The target was structural protein P5 from Shewanella.

Target sequence: MTQKKPTTKPYEQAGGSPIPRGIANNNPLNIRENAQVDYDWNGEHAQDLDASFEEFTTPFWGIRAAARIMRNYDRKYGFNTIETIINRWAPPEDDNHTENYIAFVANKAGVHPQSTLSAADYPKVVAAMIHFENGYNPYDQATIEQAVIAGLE

Starting minibinder sequence: MLSEAEEALYRLFERMAEVYFEAGLLDLNFVTRRFMQATGEEDEERARREAKRILERYKREKSQ

Predicted complex (target, then binder):
């Protein structure tokens, strides 16, 4: 009798390097099930597959979802700086090191944490956040730009 | 003495630790949790030992 162990791991372990769970789930910014997300961003299926983290079918949809959340931060609360976005994304009340995160992203993106983000700044900020969340950014600039543009629309 | 799989996991954690260290994050509990979350490692004591070893290594390299 061969009973497969349930393998829920998004990682590859057969002689290859493991990849971070966020990358494997196409959710590189680690969007959580109960984030303060506007429910109208359900363009790709966003079923509750995991009480911890969302899963997307492609990187485009996962990055677009993150950008859509940031667009909603701006539209609903006026949060349009690295500082305000990350304070909402990873609040210090949730045991995050939010000030360190802000400083890393600002440095990597080349954008002051209190500067109002232009449309051209968002892909750089998103790329820096992907880098922080996963230890690296595996996506090319065009992929991030296309998904962010779609999410900000 | 480390297997190929263990070395690959160690290198992934080193990439993540470098980011956290660059960001000034020396909180061992935080780094351990981030490593376990990203890799699926379930053995917290093992993850903590690896995180501590890597953080101490980066501290020494930074102080040179």

All structures and binding effects were predicted by computation, not measured.

The first variant carried A38→L in binder helix 2, where alanine formed a backbone-to-backbone hydrogen bond with target R21. The predicted effect was negative, and the starting design remained the reference, the best design so far. The variant could not be placed reliably on the target. Leucine may be too bulky where the two backbones approach so closely.

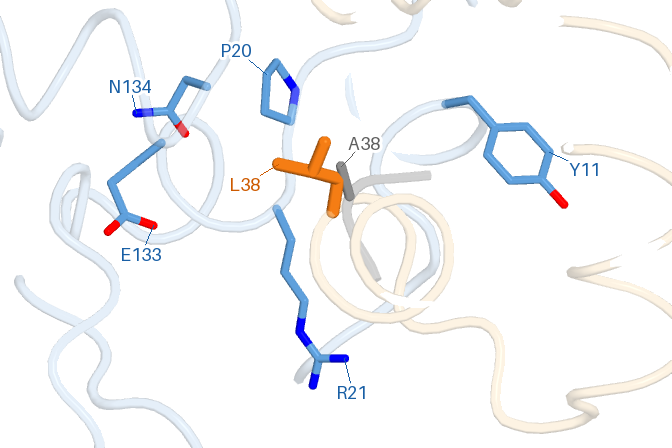
A38→L near target P20, R21 and E133, with the old side chain gray, the new one orange and target residues blue. These views use one predicted model apiece and draw its polar contacts as dashes; the description keeps to bonds found in a majority of the models.

A38→S put a small polar residue at the same position beside target R21. The modelled interface was about as good as before, and the reference was kept. Serine preserved the backbone bond, consistent with a site that suits small residues. Binder T39 and R46 gained contacts with target Y11, but R46 approached the like-charged target K9, and some packing on target H97 and F132 was lost.

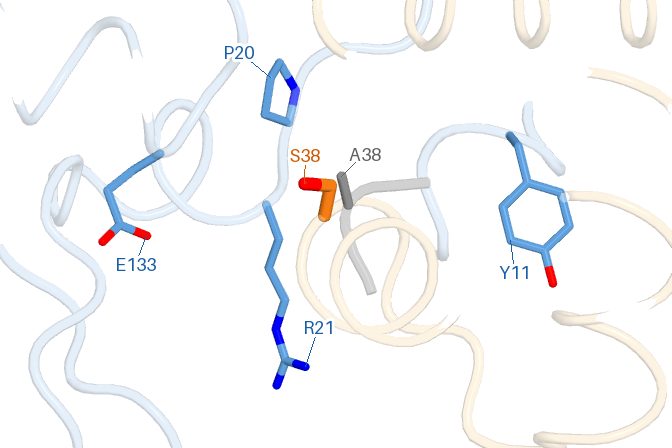
A38→S with target Y11, P20, R21 and E133.

In helix 1, V19→Q replaced a valine that lay against target F104, F132 and G135. The variant was much less likely to bind, by the model, and had no dependable binding geometry. The two phenylalanines offer a nonpolar surface, which probably suits compact valine better than a longer side chain whose amide needs hydrogen-bond partners.

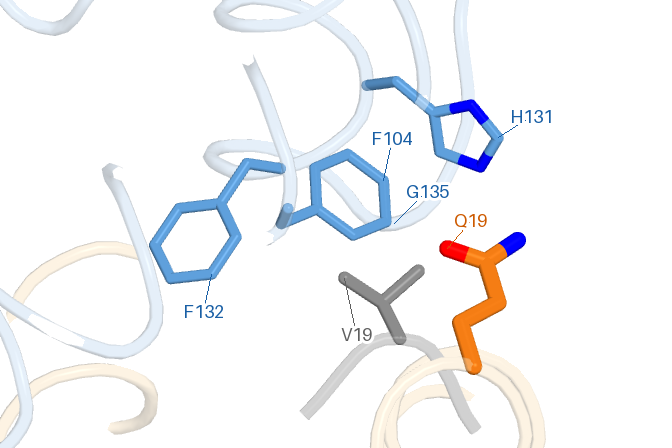
V19→Q among target F104, H131, F132 and G135.

A23→G, R34→I and T39→D were tested together. Binder A23 touched target F104 and hydrogen-bonded through its backbone to N100, while binder R34 formed a salt bridge with target E133 and a hydrogen bond to its backbone. T39 had no stable partner. The predicted effect was strongly negative, with no reliable placement. Isoleucine cannot form the salt bridge and glycine tends to loosen helices, but the individual contributions were not separable.

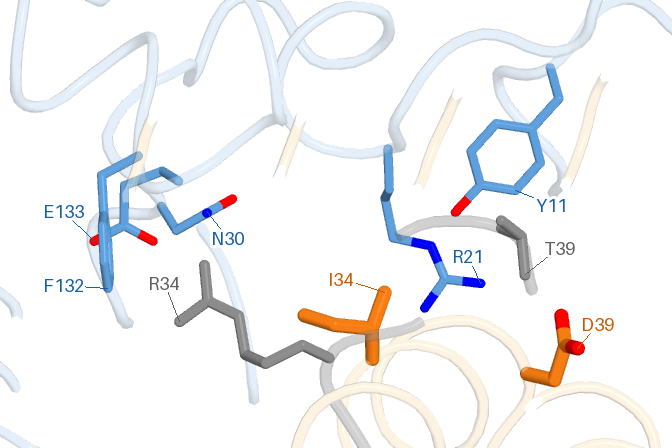
R34→I and T39→D, overlaid on the reference pose, with target Y11, R21 and E133.

L25→A shortened a binder loop residue that contacted target H97, N100 and F132. The modelled interface improved greatly, and this variant became the reference. A25 retained only the H97 contact, and binder D27 stopped packing against that histidine. In helix 2, however, F30 now reached target F132, R33 reached target D95, and Q37 reached target N30. Removing bulk from the loop may have let this helix settle closer to the target.

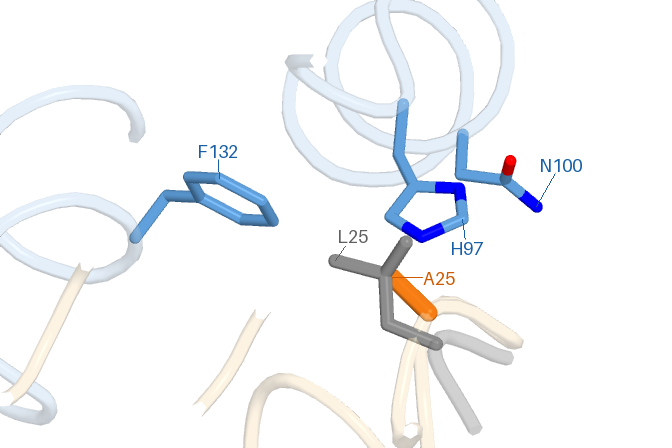
L25→A beside target H97, N100 and F132.

The next variant combined V19→S, F30→S and T39→L. In the reference, V19 occupied the target's F104/F132 patch, F30 lay against target N96, H97 and F132, and T39 touched target Y11. Binding became much less likely, by the model, and no trustworthy arrangement emerged. The serines plausibly stripped nonpolar cover from target F132, although the loss could not be assigned to any one substitution.

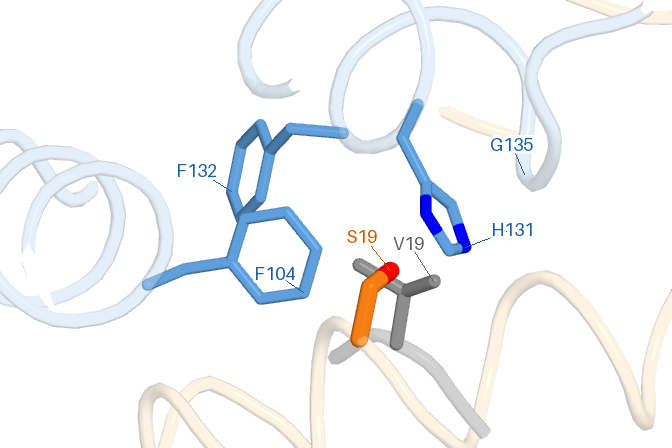
V19→S with target F104, H131, F132 and G135.

M16→I exchanged a flexible helix 1 residue, then resting on target N134, for a β-branched one. The modelled interface deteriorated. Isoleucine still touched N134, while binder E41 lost a hydrogen bond to target Y11. Branching next to the backbone may fit this helical position less well, but the local contacts did not explain the result.

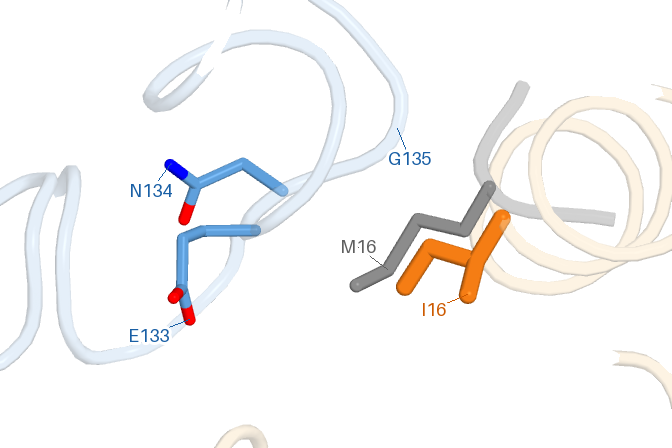
M16→I near target E133, N134 and G135.

A8→R, V19→K and E22→D all fell in helix 1, where A8 touched target P18, V19 sat on the aromatic patch and E22 leaned on target F104. The predicted effect was strongly negative, and the binder's position became uncertain. Burying a charged lysine among phenylalanines was a likely cost, in line with the glutamine result, though the other substitutions may have contributed.

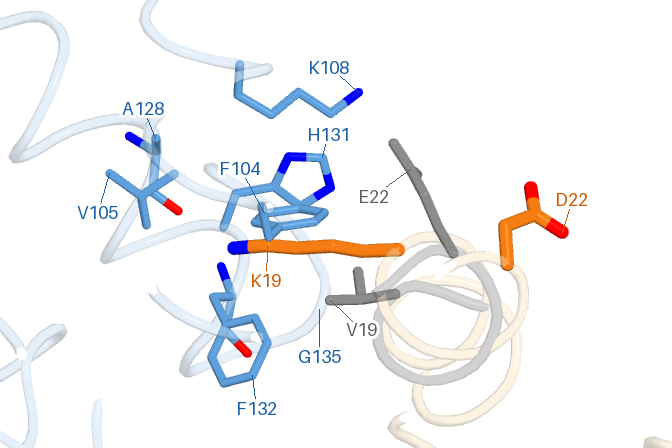
V19→K and E22→D, superposed on the reference pose, with target F104, K108 and F132.

Another variant carried A8→I, V19→W and R33→N. The first two positions faced target P18 and the aromatic patch, respectively, and R33 lay against target D95 and hydrogen-bonded to its backbone. The modelled interface deteriorated sharply, leaving no well-defined complex. Tryptophan is hydrophobic but may be too large for the space valine filled, an inference weakened by the accompanying substitutions.

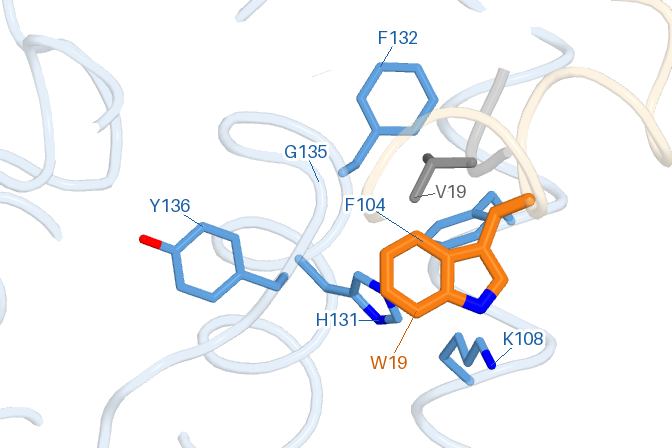
V19→W, overlaid on the reference pose, with target F104, F132, G135 and Y136.

R33→E, Q37→L and R46→L were introduced together. R33 contacted target D95, Q37 lay on target N30 and F53, and R46 in helix 3 touched target Y11 and formed a salt bridge with target E12. This variant was less likely to bind, by the model. L37 kept both neighbours, but E33 and L46 made no lasting contacts, and binder D27 came near the like-charged target D95. Losing two arginines beside acidic target residues probably weakened charge complementarity.

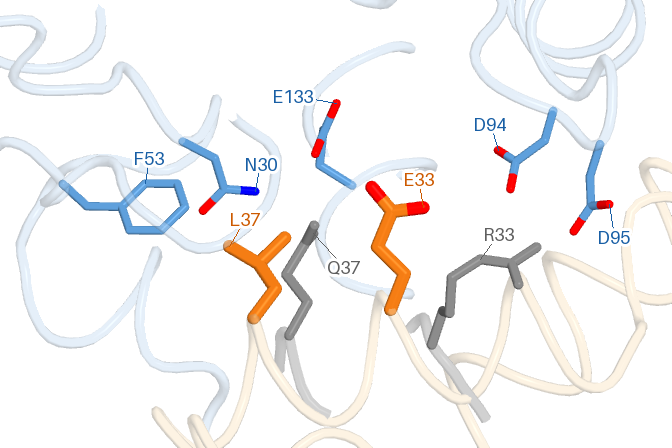
Q37→L and R33→E with target N30, F53, D94 and D95.

A23→S, F30→L and Q37→M altered the binder residues facing target N100 and F104, target N96, H97 and F132, and target N30 and F53, respectively. The predicted effect was negative. S23 and M37 preserved their partners, whereas L30 held only H97. Binder Y20 gained a hydrogen bond to the target F132 backbone, but binder E22 and R33 lost packing. The smaller reach of leucine at position 30 was one plausible cause, not tested alone.

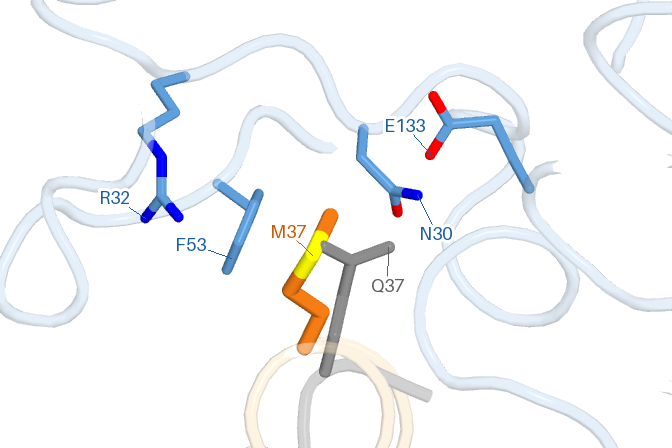
Q37→M near target N30, R32, F53 and E133.

R15→P and M16→L in helix 1 were combined with L26→T in the loop. R15 had rested on target G135 and Y136, M16 on target N134, and L26 had no regular partner. The variant was much more likely to bind, by the model, and became the reference, retaining L25→A. P15 kept the arginine's contacts, L16 touched both N134 and G135, and T26 only grazed target H97.

The binder loop also gained backbone hydrogen bonds from G24 to target N100 and from D27 to target H97, the latter replacing an earlier bond between those residues. Binder A8 and E41 lost contacts with target P18 and Y11. A closer fit of helix and loop may have outweighed these losses and proline's usual cost in a helix, but no single substitution could be credited.

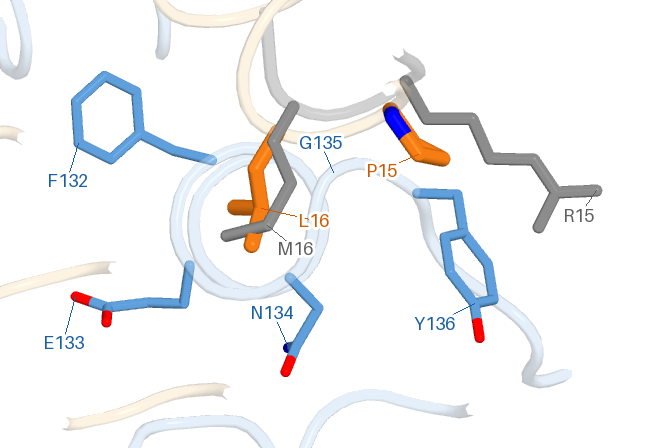
M16→L and R15→P alongside target N134, G135 and Y136.

E22→D, Q37→F and A38→L followed. E22 touched target F104 and formed a salt bridge with K108; binder Q37 contacted target N30 and F53 and hydrogen-bonded to E133; binder A38 held its backbone bond to target R21. The modelled interface deteriorated severely. D22 lost both partners, probably because aspartate is shorter. F37 kept the packing and took up a backbone bond to R21 but lost the E133 bond, while L38 left R21 for target P20. The larger residues may have shifted helix 2.

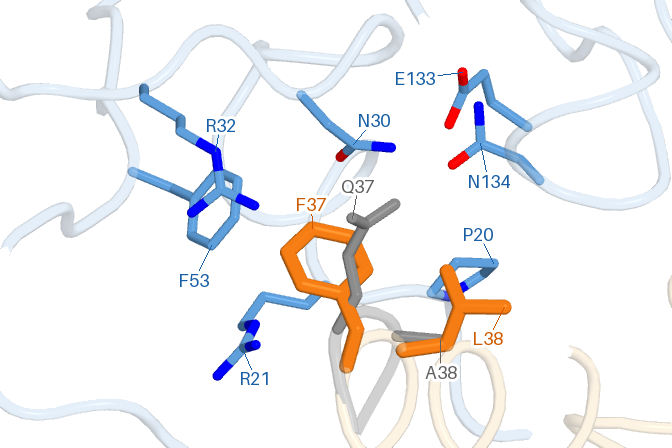
Q37→F and A38→L with target P20, R21, N30, F53 and E133.

Y20→A removed a helix 1 ring that lay against target F132. The predicted effect was negative. Alanine made no persistent contact, and gains elsewhere, including binder A8 on target P18 and A38 on target P20, did not compensate. Aromatic packing on F132 therefore appeared useful.

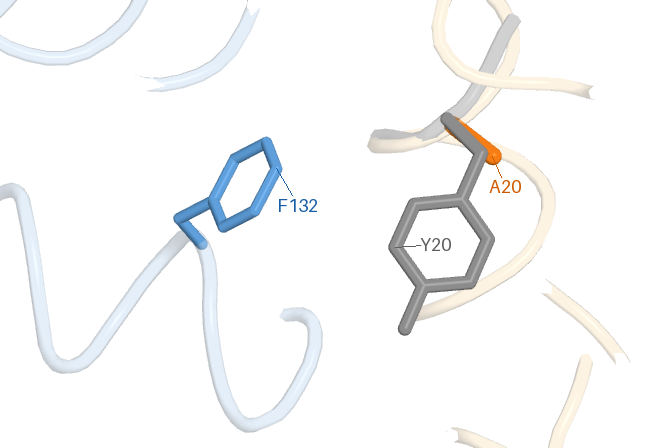
Y20→A beside target F132.

A5→G changed a helix 1 residue with no consistent target contact. Binding was less likely, by the model. Glycine only brushed target Y11, and binder E41 regained its hydrogen bond to that residue. These contacts did not account for the decline, which may reflect the low helix propensity of glycine.

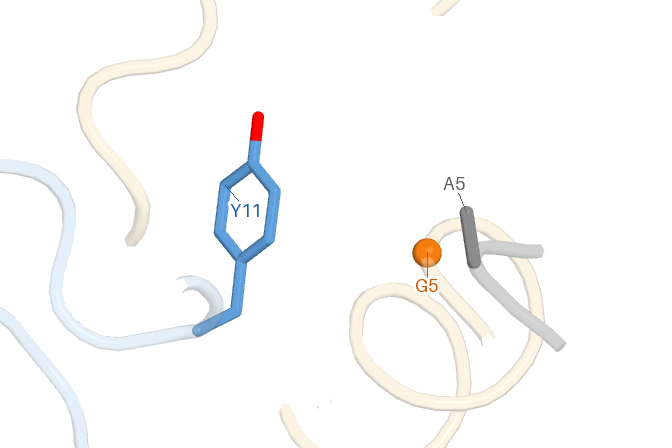
A5→G near target Y11.

L9→W enlarged a helix 1 side chain that rested on target Y11. The modelled interface deteriorated. Tryptophan found no stable partner, and binder Q37 lost its packing on target N30, although A8 regained target P18. The broad indole ring apparently could not reproduce the fit of leucine.

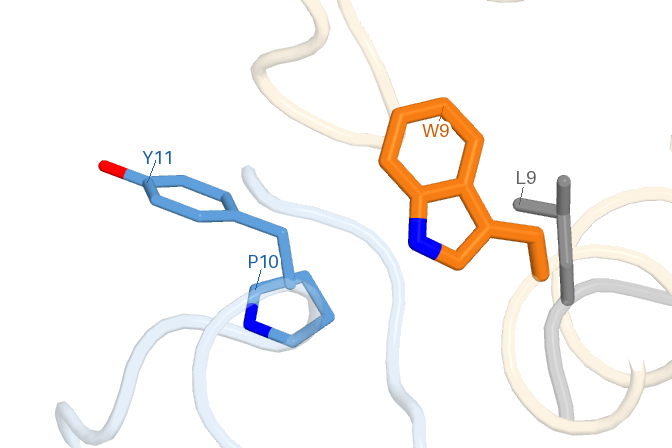
L9→W with target P10 and Y11.

G24→A added a methyl group to the binder loop residue whose backbone hydrogen-bonded to target N100. The predicted effect was strongly negative, and the binder could not be positioned with confidence. Glycine can adopt backbone angles that are unfavorable for alanine, and this turn may depend on them.

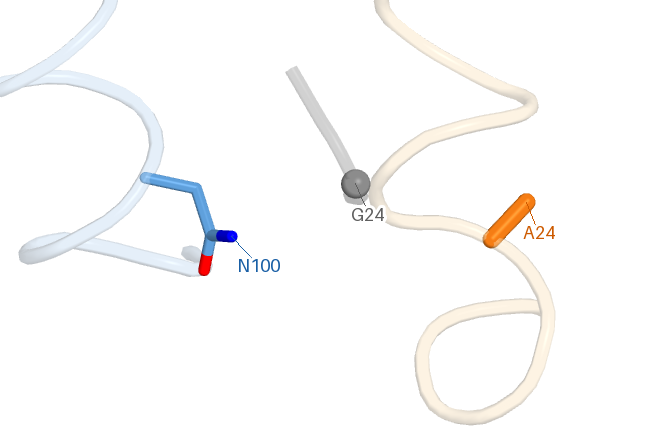
G24→A, superposed on the reference pose, with target N100.

The best design overall carried R15→P, M16→L, L25→A and L26→T. Its interface was confidently predicted, and it was much more likely to bind, by the model, than the starting design.

Final sequence: MLSEAEEALYRLFEPLAEVYFEAGATDLNFVTRRFMQATGEEDEERARREAKRILERYKREKSQ

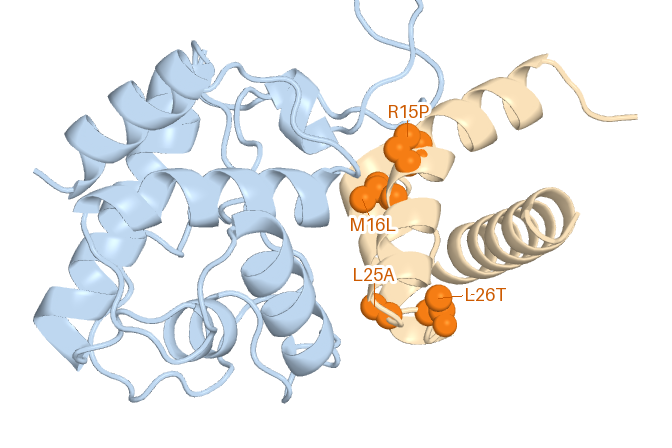
The final complex, with the target pale blue, the binder pale orange and side chains that differ from the start as orange spheres.

Overall, the predictions favored a binder that covers target F104, F132 and G135 with well-fitted hydrophobic groups: compact valine at position 19, supported by aromatic rings at 20 and probably 30. In the loop, they favored glycine at 24 and small alanine at 25, with backbone hydrogen bonds to target N100 and H97. Binder P15 and L16, along target N134 to Y136, were favored as a set with T26.

Around this core, the best modelled interface paired binder E22 with target K108, R33 with target D94 and D95, and R34 and Q37 with target E133, although these positions were changed only in combinations. The predictions also favored leucine at 9 against target Y11 and a small residue at 38 beside target R21. They argued against polar, charged or very large replacements for V19, added bulk at 9, 24 or 38, isoleucine at 16, glycine within helix 1 and, more tentatively, shortening or removing the charged side chains at the rim.